The target is riboflavin kinase, the enzyme that phosphorylates vitamin B2, from a bacterium of the Parcubacteria group; the sequence used may cover just one domain. The site is a largely hydrophobic surface formed by several strands, nearby loops and the end of the C-terminal helix.

Target sequence: MGIITIVGKLKSGRRIGRTIGFPTLNIPVSRVIKKDQWGVYFSLLKINGRIYPALTHLGPPKTFKLGRATCESYLLYFREKSPIIEVKKTLLLKLREIKNFPSIKELKKQIRQDVKAAKHFFGL

The starting design is a 68-residue minibinder whose first and third helices face the target: MKAIKFLYKLFQAVFKELIKTGDKDEAKDLIEKFKKYVAKKAKKYKKNIKQYLKEFKTLYKALKELLK

Predicted structure:
Amino acid sequence: MGIITIVGKLKSGRRIGRTIGFPTLNIPVSRVIKKDQWGVYFSLLKINGRIYPALTHLGPPKTFKLGRATCESYLLYFREKSPIIEVKKTLLLKLREIKNFPSIKELKKQIRQDVKAAKHFFGL
Amino acid sequence: MKAIKFLYKLFQAVFKELIKTGDKDEAKDLIEKFKKYVAKKAKKYKKNIKQYLKEFKTLYKALKELLK
């Protein structure tokens, strides 16, 4: 099993986003990510010196013009007030392959299942 | 597969402490303790040790890079 590390600096501090009720953090990926590395991973993120358990979606580029893989992380919790200027991500174990969902309802359902699995994996 | 389950329990302990401590010097010490515990326990599970040592070295390096 390979471990993937992704490092990103955010030129102009970024606020944590929210998707379907979970804190989320996207970063641009500067290196090539092969299709066999795509997936949803249990991961650890270092954000401004603190370590967070997360689920990371590493997947296809959103546009061919950019050509970069997407790297979106759903944090199990988040407590940082300061702007996010530096993120390191360590993808530990692929939980599942990328899926497309016909609705936000189906996406929420899958994310809740993924979070339950992540809590078990991290011993939380 | 018994060795993998045991090492998973050690990972969980490391993850919990990293989440608690962050990237402080204590976290670096924890990773070194983790490396030592893995080496000790791997001697007990002899036959598949080489493959698991490679995986642990990769994880150890990834955790060190995370804390830089």

All structures and binding changes described here are computational predictions, not experimental observations. Each variant is built from and compared with the reference, the best design up to that point. Mutations are always in the binder.

E65→D, in helix 3, is predicted to weaken binding. The original glutamate makes a backbone hydrogen bond to the target's K88, whereas the aspartate variant cannot be placed reliably. The charge is unchanged, so shorter reach or aspartate's lower helix propensity may be responsible.

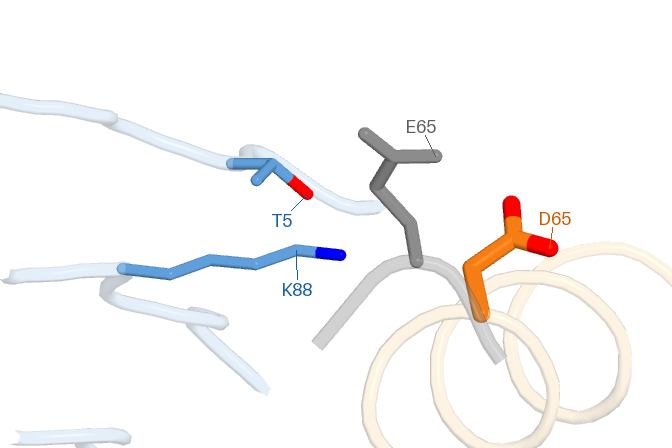
E65→D near target T5 and K88, with the old side chain gray, the new one orange and target residues blue. Each close-up shows one of several predicted models, with close polar atoms joined by dashes; the text counts only contacts that most of the models share.

Y8→G, in helix 1, gives a better predicted binder. The tyrosine rests against the target's F121. Glycine gives up that steady contact, but the binder's I19 gains one with target L44. Removing the bulky ring may let the helix settle more favorably. This variant becomes the reference.

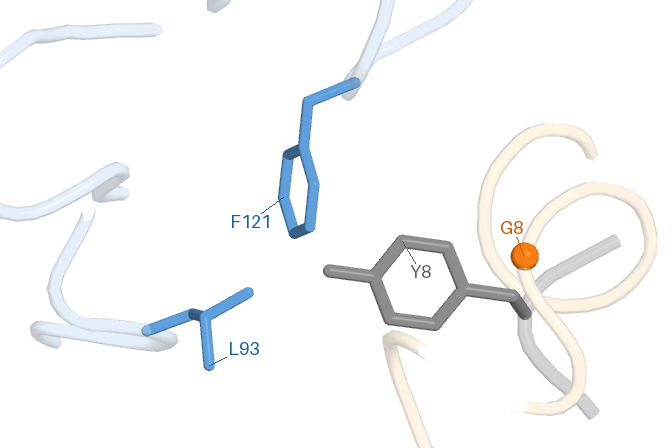
Y8→G beside target L93 and F121.

A62→L is predicted to destabilize the complex severely. The small helix 3 alanine sits against the target's I3, and with leucine no dependable binding mode emerges. A branched, purely hydrophobic side chain may be hard to accommodate so close to the target's strands.

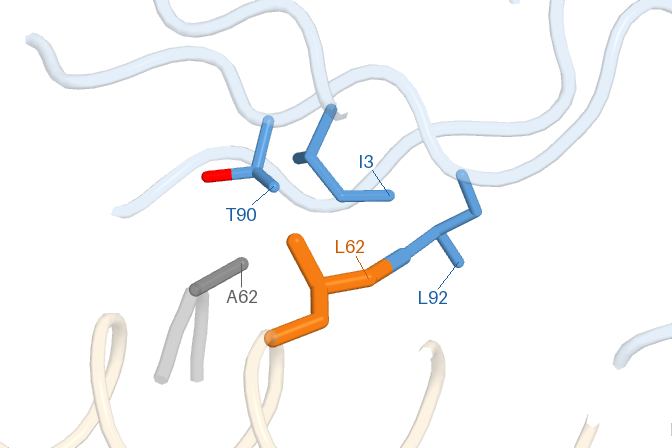
A62→L with target I3, T90 and L92.

Combining F15→W, D23→N, L63→F and L66→V yields a much poorer predicted binder. In the reference, F15 nestles among target L44, L92, F121 and F122, while loop residue D23 forms a salt bridge with target K46. The binder's L63 grazes target L44, and its L66 lies against target L44, K46, I51 and K88. The variant enlarges two hydrophobic side chains, shortens another and removes a charge. Its placement is uncertain, and no single mutation can be blamed.

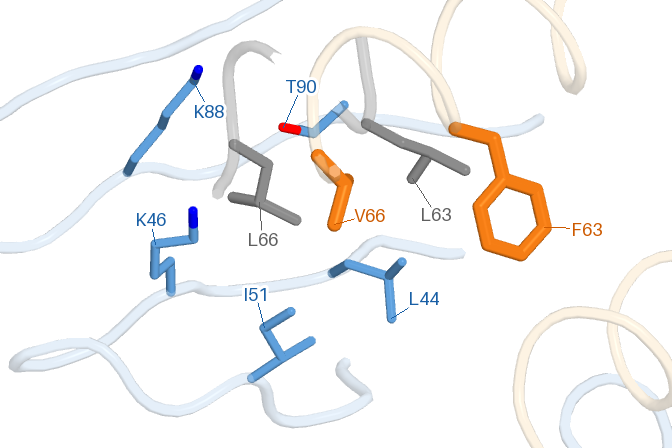
L66→V and L63→F with target L44, K46, I51, K88 and T90.

The variant with A62→N and E65→H is expected to be a weaker binder. Asparagine trades alanine's contact with target I3 for hydrogen bonds to the backbone of target L91 and L92. Histidine keeps the backbone bond to target K88 and reaches I3. However, the binder shifts: its I4 and F11 find aromatic partners, but its F15 loses target L92 and F121. That lost packing may outweigh the new bonds.

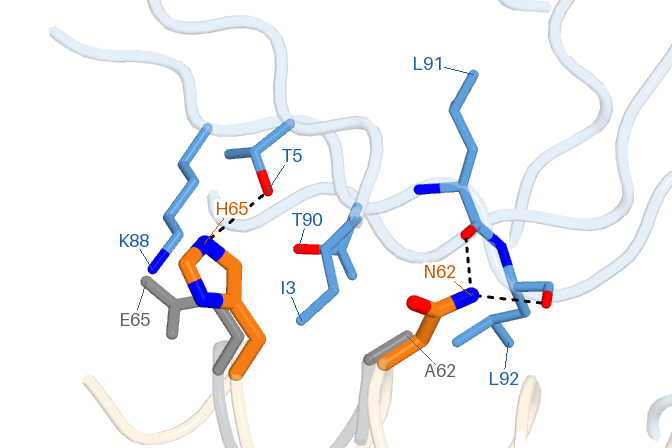
A62→N and E65→H near target I3, K88, L91 and L92, with the old binder overlaid on the new pose.

Together, G22→T and E65→H are predicted to weaken binding sharply. The loop glycine brushes target G49, R50 and I51, and E65 bonds to target K88, but the variant has no trustworthy pose for comparison. Threonine could strain a turn suited to glycine, and histidine removes a negative charge near a lysine.

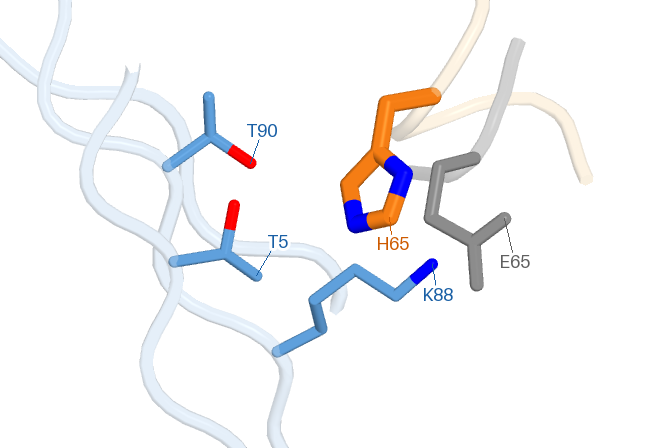
E65→H with target T5, K88 and T90.

I4→L, F15→Y, K16→R and A62→V make a far poorer predicted binder. Beforehand, the binder's I4 has no steady partner, its K16 touches target G123, and its A62 meets target I3. The new interface cannot be modelled reliably. A hydroxyl in F15's greasy surroundings and a β-branched valine within helix 3 are both plausible liabilities.

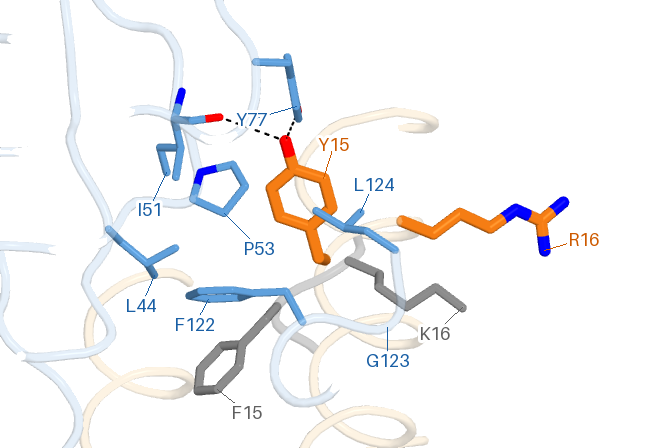
F15→Y and K16→R near target L44, F122, G123 and L124.

A39→D in helix 2 and Y45→G in the following loop are predicted to stabilize the complex. Neither position steadily touches the target before or after, yet the pose shifts. The binder's I4, L18 and I19 gain contacts with target F42, I51 and Y77, respectively, while its Q12 and F15 lose some of theirs. The effect appears indirect, and the contacts do not reveal its cause. Both mutations enter the reference.

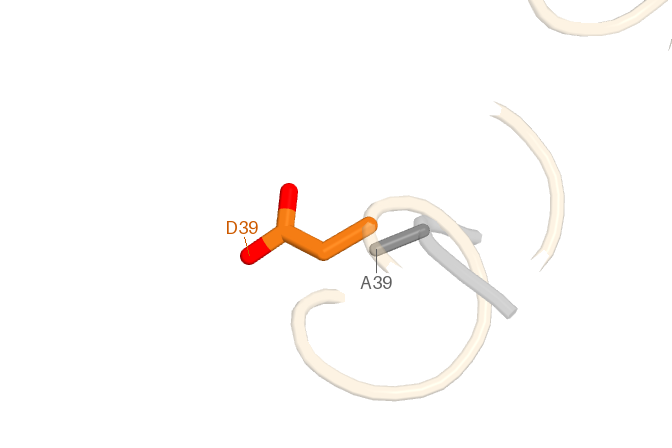
A39→D, with the old binder overlaid on the new pose and no target residue near enough to draw.

I19→V is predicted to weaken binding greatly. Near the end of helix 1, this isoleucine fits against target L44, P53 and Y77. Valine is similarly branched and only one carbon smaller, but it leaves the binder without a convincing pose. The patch seems to need isoleucine's full reach.

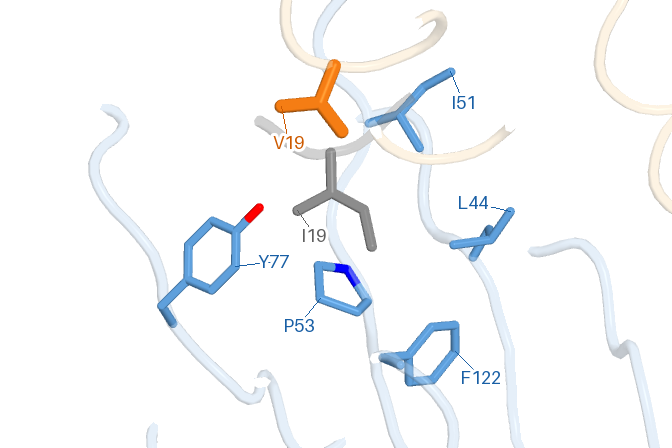
I19→V among target L44, I51, P53, Y77 and F122.

With G8→I, F34→G, K61→A and A62→N, the design is expected to be a much weaker binder. N62 bonds to the backbone of target L91, but A61 retains little of lysine's contact with target I3, and I8 finds no steady partner. The binder's I4 also loses target F42 and F121. Position 34 lies outside the interface, where glycine may loosen helix 2 and the fold it supports.

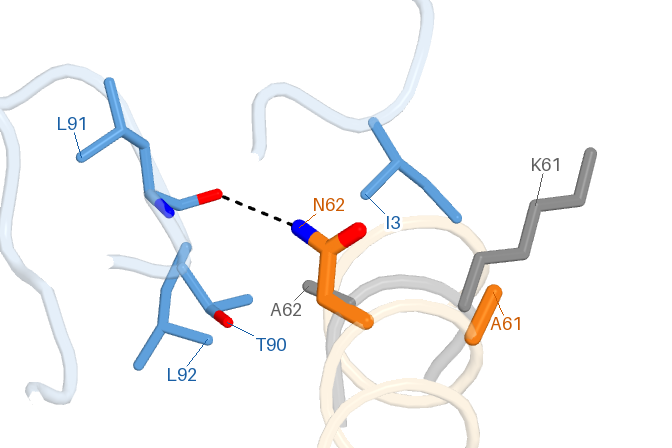
A62→N and K61→A with target I3, T90, L91 and L92.

I4→V with K46→S leaves predicted binding essentially unchanged. Valine keeps isoleucine's contacts with target F42 and F121 but drops L95, which suggests that this contact is dispensable. The binder's loop position 46 has no steady partner in either form. The reference stays as it is.

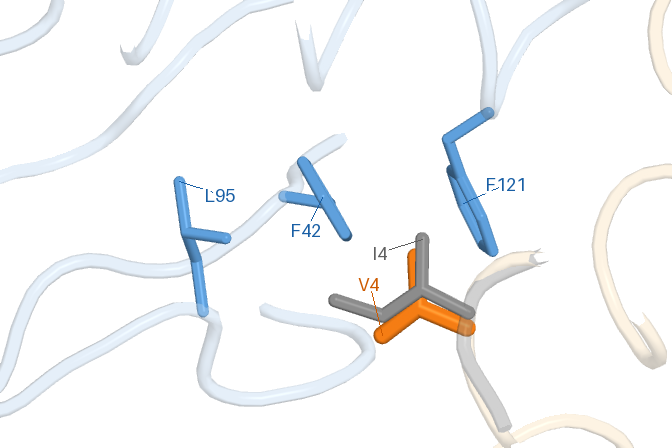
I4→V beside target F42, L95 and F121.

The set I4→L, F15→L, E65→D and K68→F is predicted to destabilize the complex markedly. L15 still meets target F121 and F122, and D65 keeps the salt bridge to target K88, though it no longer touches I3 or T5. Leucine at position 4 loses isoleucine's hydrophobic contacts, and F68 adds none. As the pose shifts, the binder's L59 also leaves target L92 and F121. Even conservative substitutions can add up to a different fit.

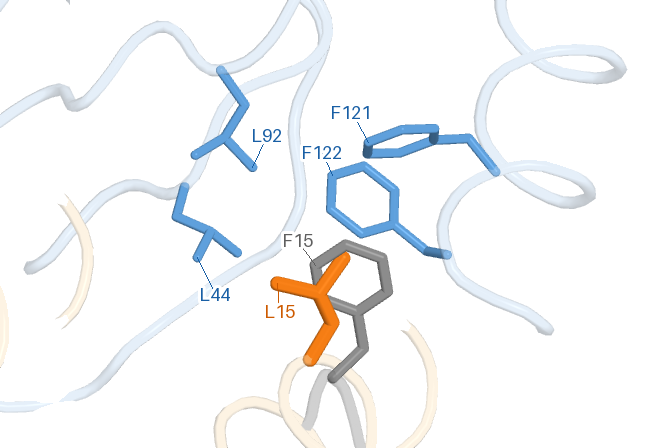
F15→L with target L44, L92, F121 and F122.

L7→P plus L66→I produces a much poorer predicted binder. Proline gives up leucine's light contact with target L93 and F121. Lacking a backbone NH, it probably distorts helix 1, consistent with the binder's I4 losing target F42 and F121. At position 66, isoleucine keeps target L44 and T90 but exchanges I51 for K88, which may also contribute.

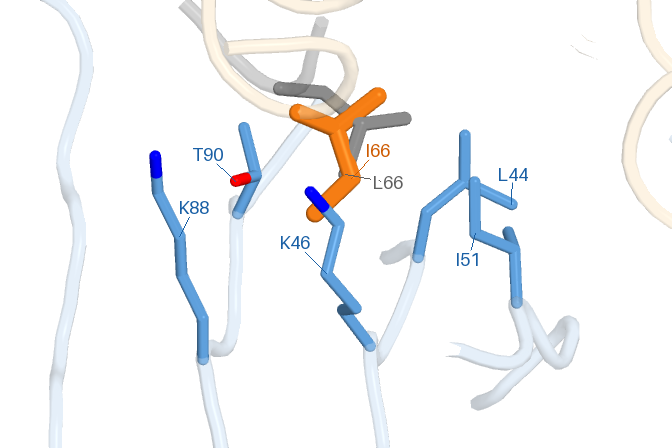
L66→I among target L44, K46, I51, K88 and T90.

K28→R, E55→Q, L59→I and A62→N are together predicted to strengthen binding. Q55 settles against target L93, which glutamate only skims, and a neutral amide plausibly suits that hydrophobic neighbor better. I59 keeps target L92 but releases F121. N62 gives up target L92, retains I3 and hydrogen-bonds to the backbone of L91, while R28 stays off the interface. Elsewhere, the binder's L7, F15 and K24 gain target L93, L92 and G49, respectively. Since N62 also appears in poorer predicted binders, the credit belongs to the combination, which becomes the reference.

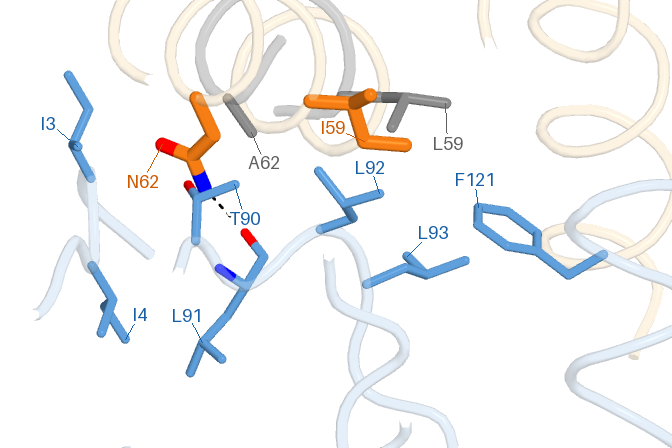
A62→N and L59→I near target I3, L91, L92, L93 and F121.

K24→F and F34→A, both in helix 2, give a poorer predicted binder. Phenylalanine at 24 touches target I51 and removes a positive charge close to target K46, but sacrifices the hydrogen bond to the backbone of target G49. The binder's I4 and L7 also lose contacts. Although position 34 has no steady target partner, its ring may help hold the helices in place.

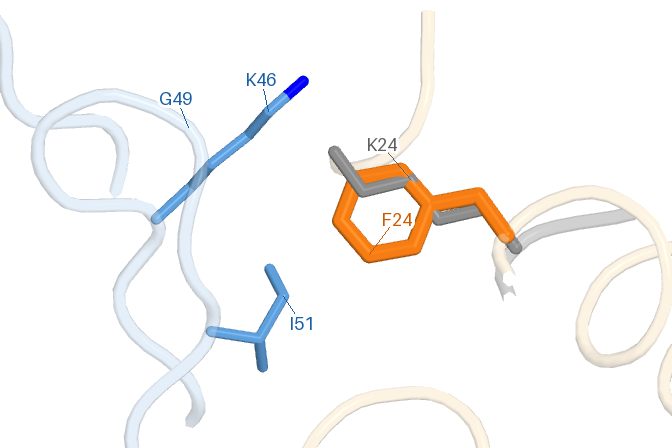
K24→F beside target K46, G49 and I51.

Pairing L18→A with E65→H is predicted to destabilize the complex substantially. In the reference, L18 covers target I51, while E65 touches target T5 and forms a salt bridge with K88. The variant cannot be positioned with confidence. Alanine probably falls short of I51, and histidine cannot supply the negative charge.

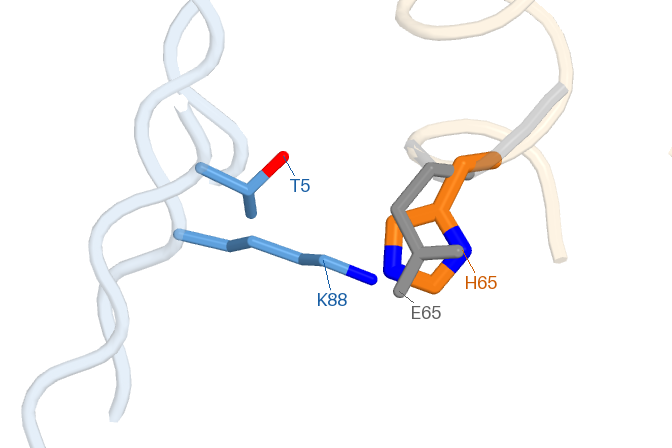
E65→H near target T5 and K88, with the variant overlaid on the earlier design's pose.

I19→V, made in the current reference, is expected to give a far weaker binder. Here the isoleucine contacts target F122 as well as L44, P53 and Y77, and shortening it again leaves no reliable pose. The same result in two backgrounds supports the idea that this side chain must fill its space.

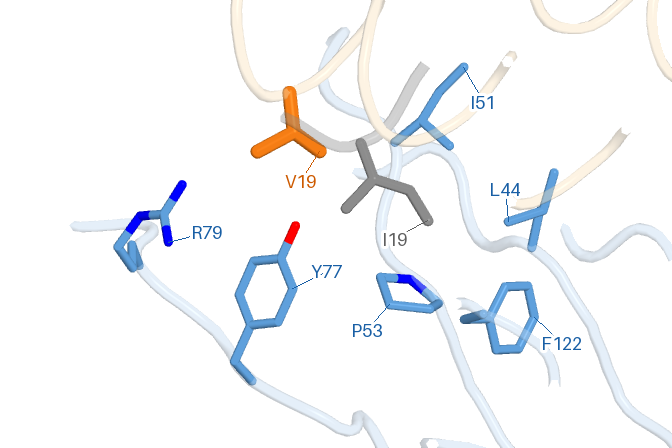
I19→V with target L44, P53, Y77 and F122.

L18→A with K24→F is predicted to weaken binding drastically. The mutations remove the leucine resting on target I51 and the lysine bonded to target G49, and no credible arrangement results. Both variants containing A18 fare badly, hinting that leucine matters, although neither tests it alone.

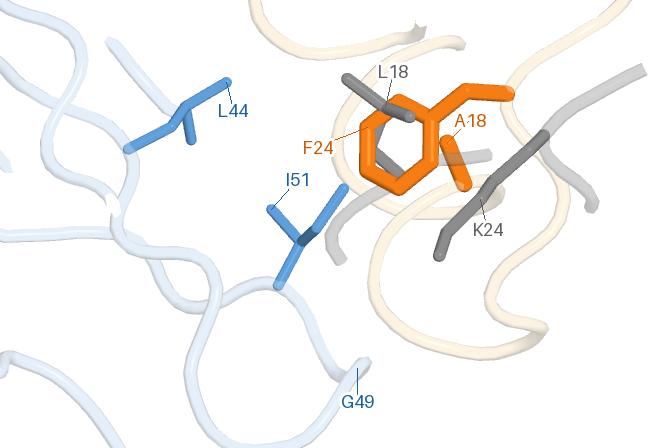
K24→F and L18→A near target L44, G49 and I51.

The variant carrying F15→Y and I59→L is a much poorer predicted binder. The restored L59 regains target F121, while Y15 keeps target F121 and F122 but loses L92. Other contacts rearrange: the binder's N62 gains target L92 but loses I3, and its L7 and K24 lose target L93 and G49. Because earlier references contain L59, tyrosine's hydroxyl is the likelier problem, though it is not isolated here.

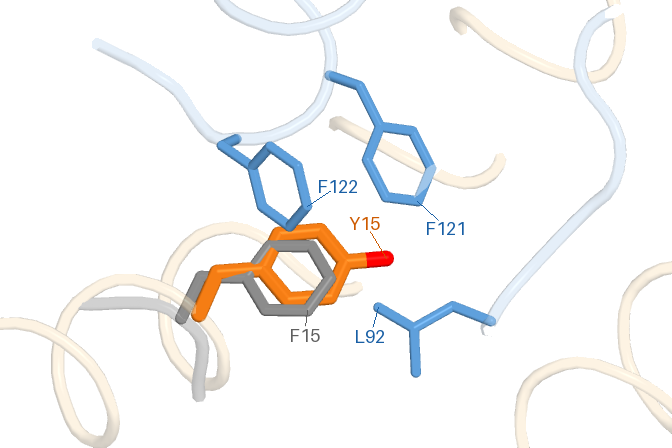
F15→Y beside target L92, F121 and F122.

The best design overall carries Y8→G, K28→R, A39→D, Y45→G, E55→Q, L59→I and A62→N. It is a far better predicted binder than the starting design, and its interface is modelled with confidence.

Final sequence: MKAIKFLGKLFQAVFKELIKTGDKDEARDLIEKFKKYVDKKAKKGKKNIKQYLKQFKTIYKNLKELLK

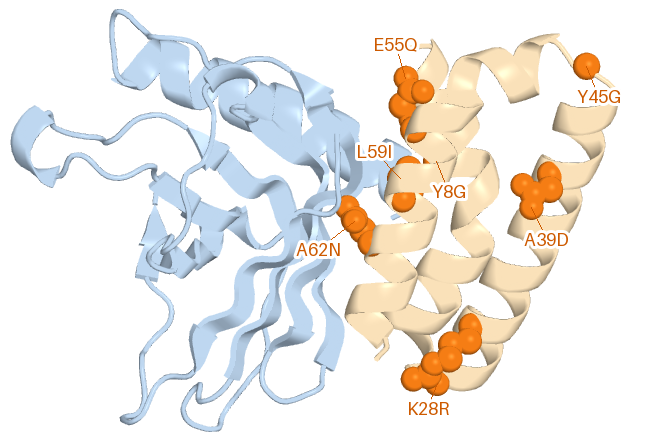
The final complex, with the target pale blue, the binder pale orange and side chains that differ from the start as orange spheres.

Against this target, the predictions favor closely fitted hydrophobic side chains along the binder's helix 1. The clearest preference is isoleucine at 19, against target L44, P53, Y77 and F122. Evidence from combined mutations supports phenylalanine at 15, facing target L92, F121 and F122, and leucine at 18, over target I51. Position 4 accepts isoleucine or valine beside target F42 and F121, and glycine does better than tyrosine at 8.

On helix 3, the favored pattern mixes packing with polar bonds. The binder's I59 and L63 meet target L92, and its L66 lies over target L44 and I51. Glutamate at 65 pairs with target K88. Asparagine at 62 bonds to the backbone of target L91, though it accompanies a predicted gain only alongside R28, Q55 and I59.

The predictions argue against shortening the binder's I19 or E65 and against leucine at 62. With less certainty, because the mutations come in groups, they also discourage replacing F15, trimming L18 or F34, removing the charge at 65 and putting proline in helix 1.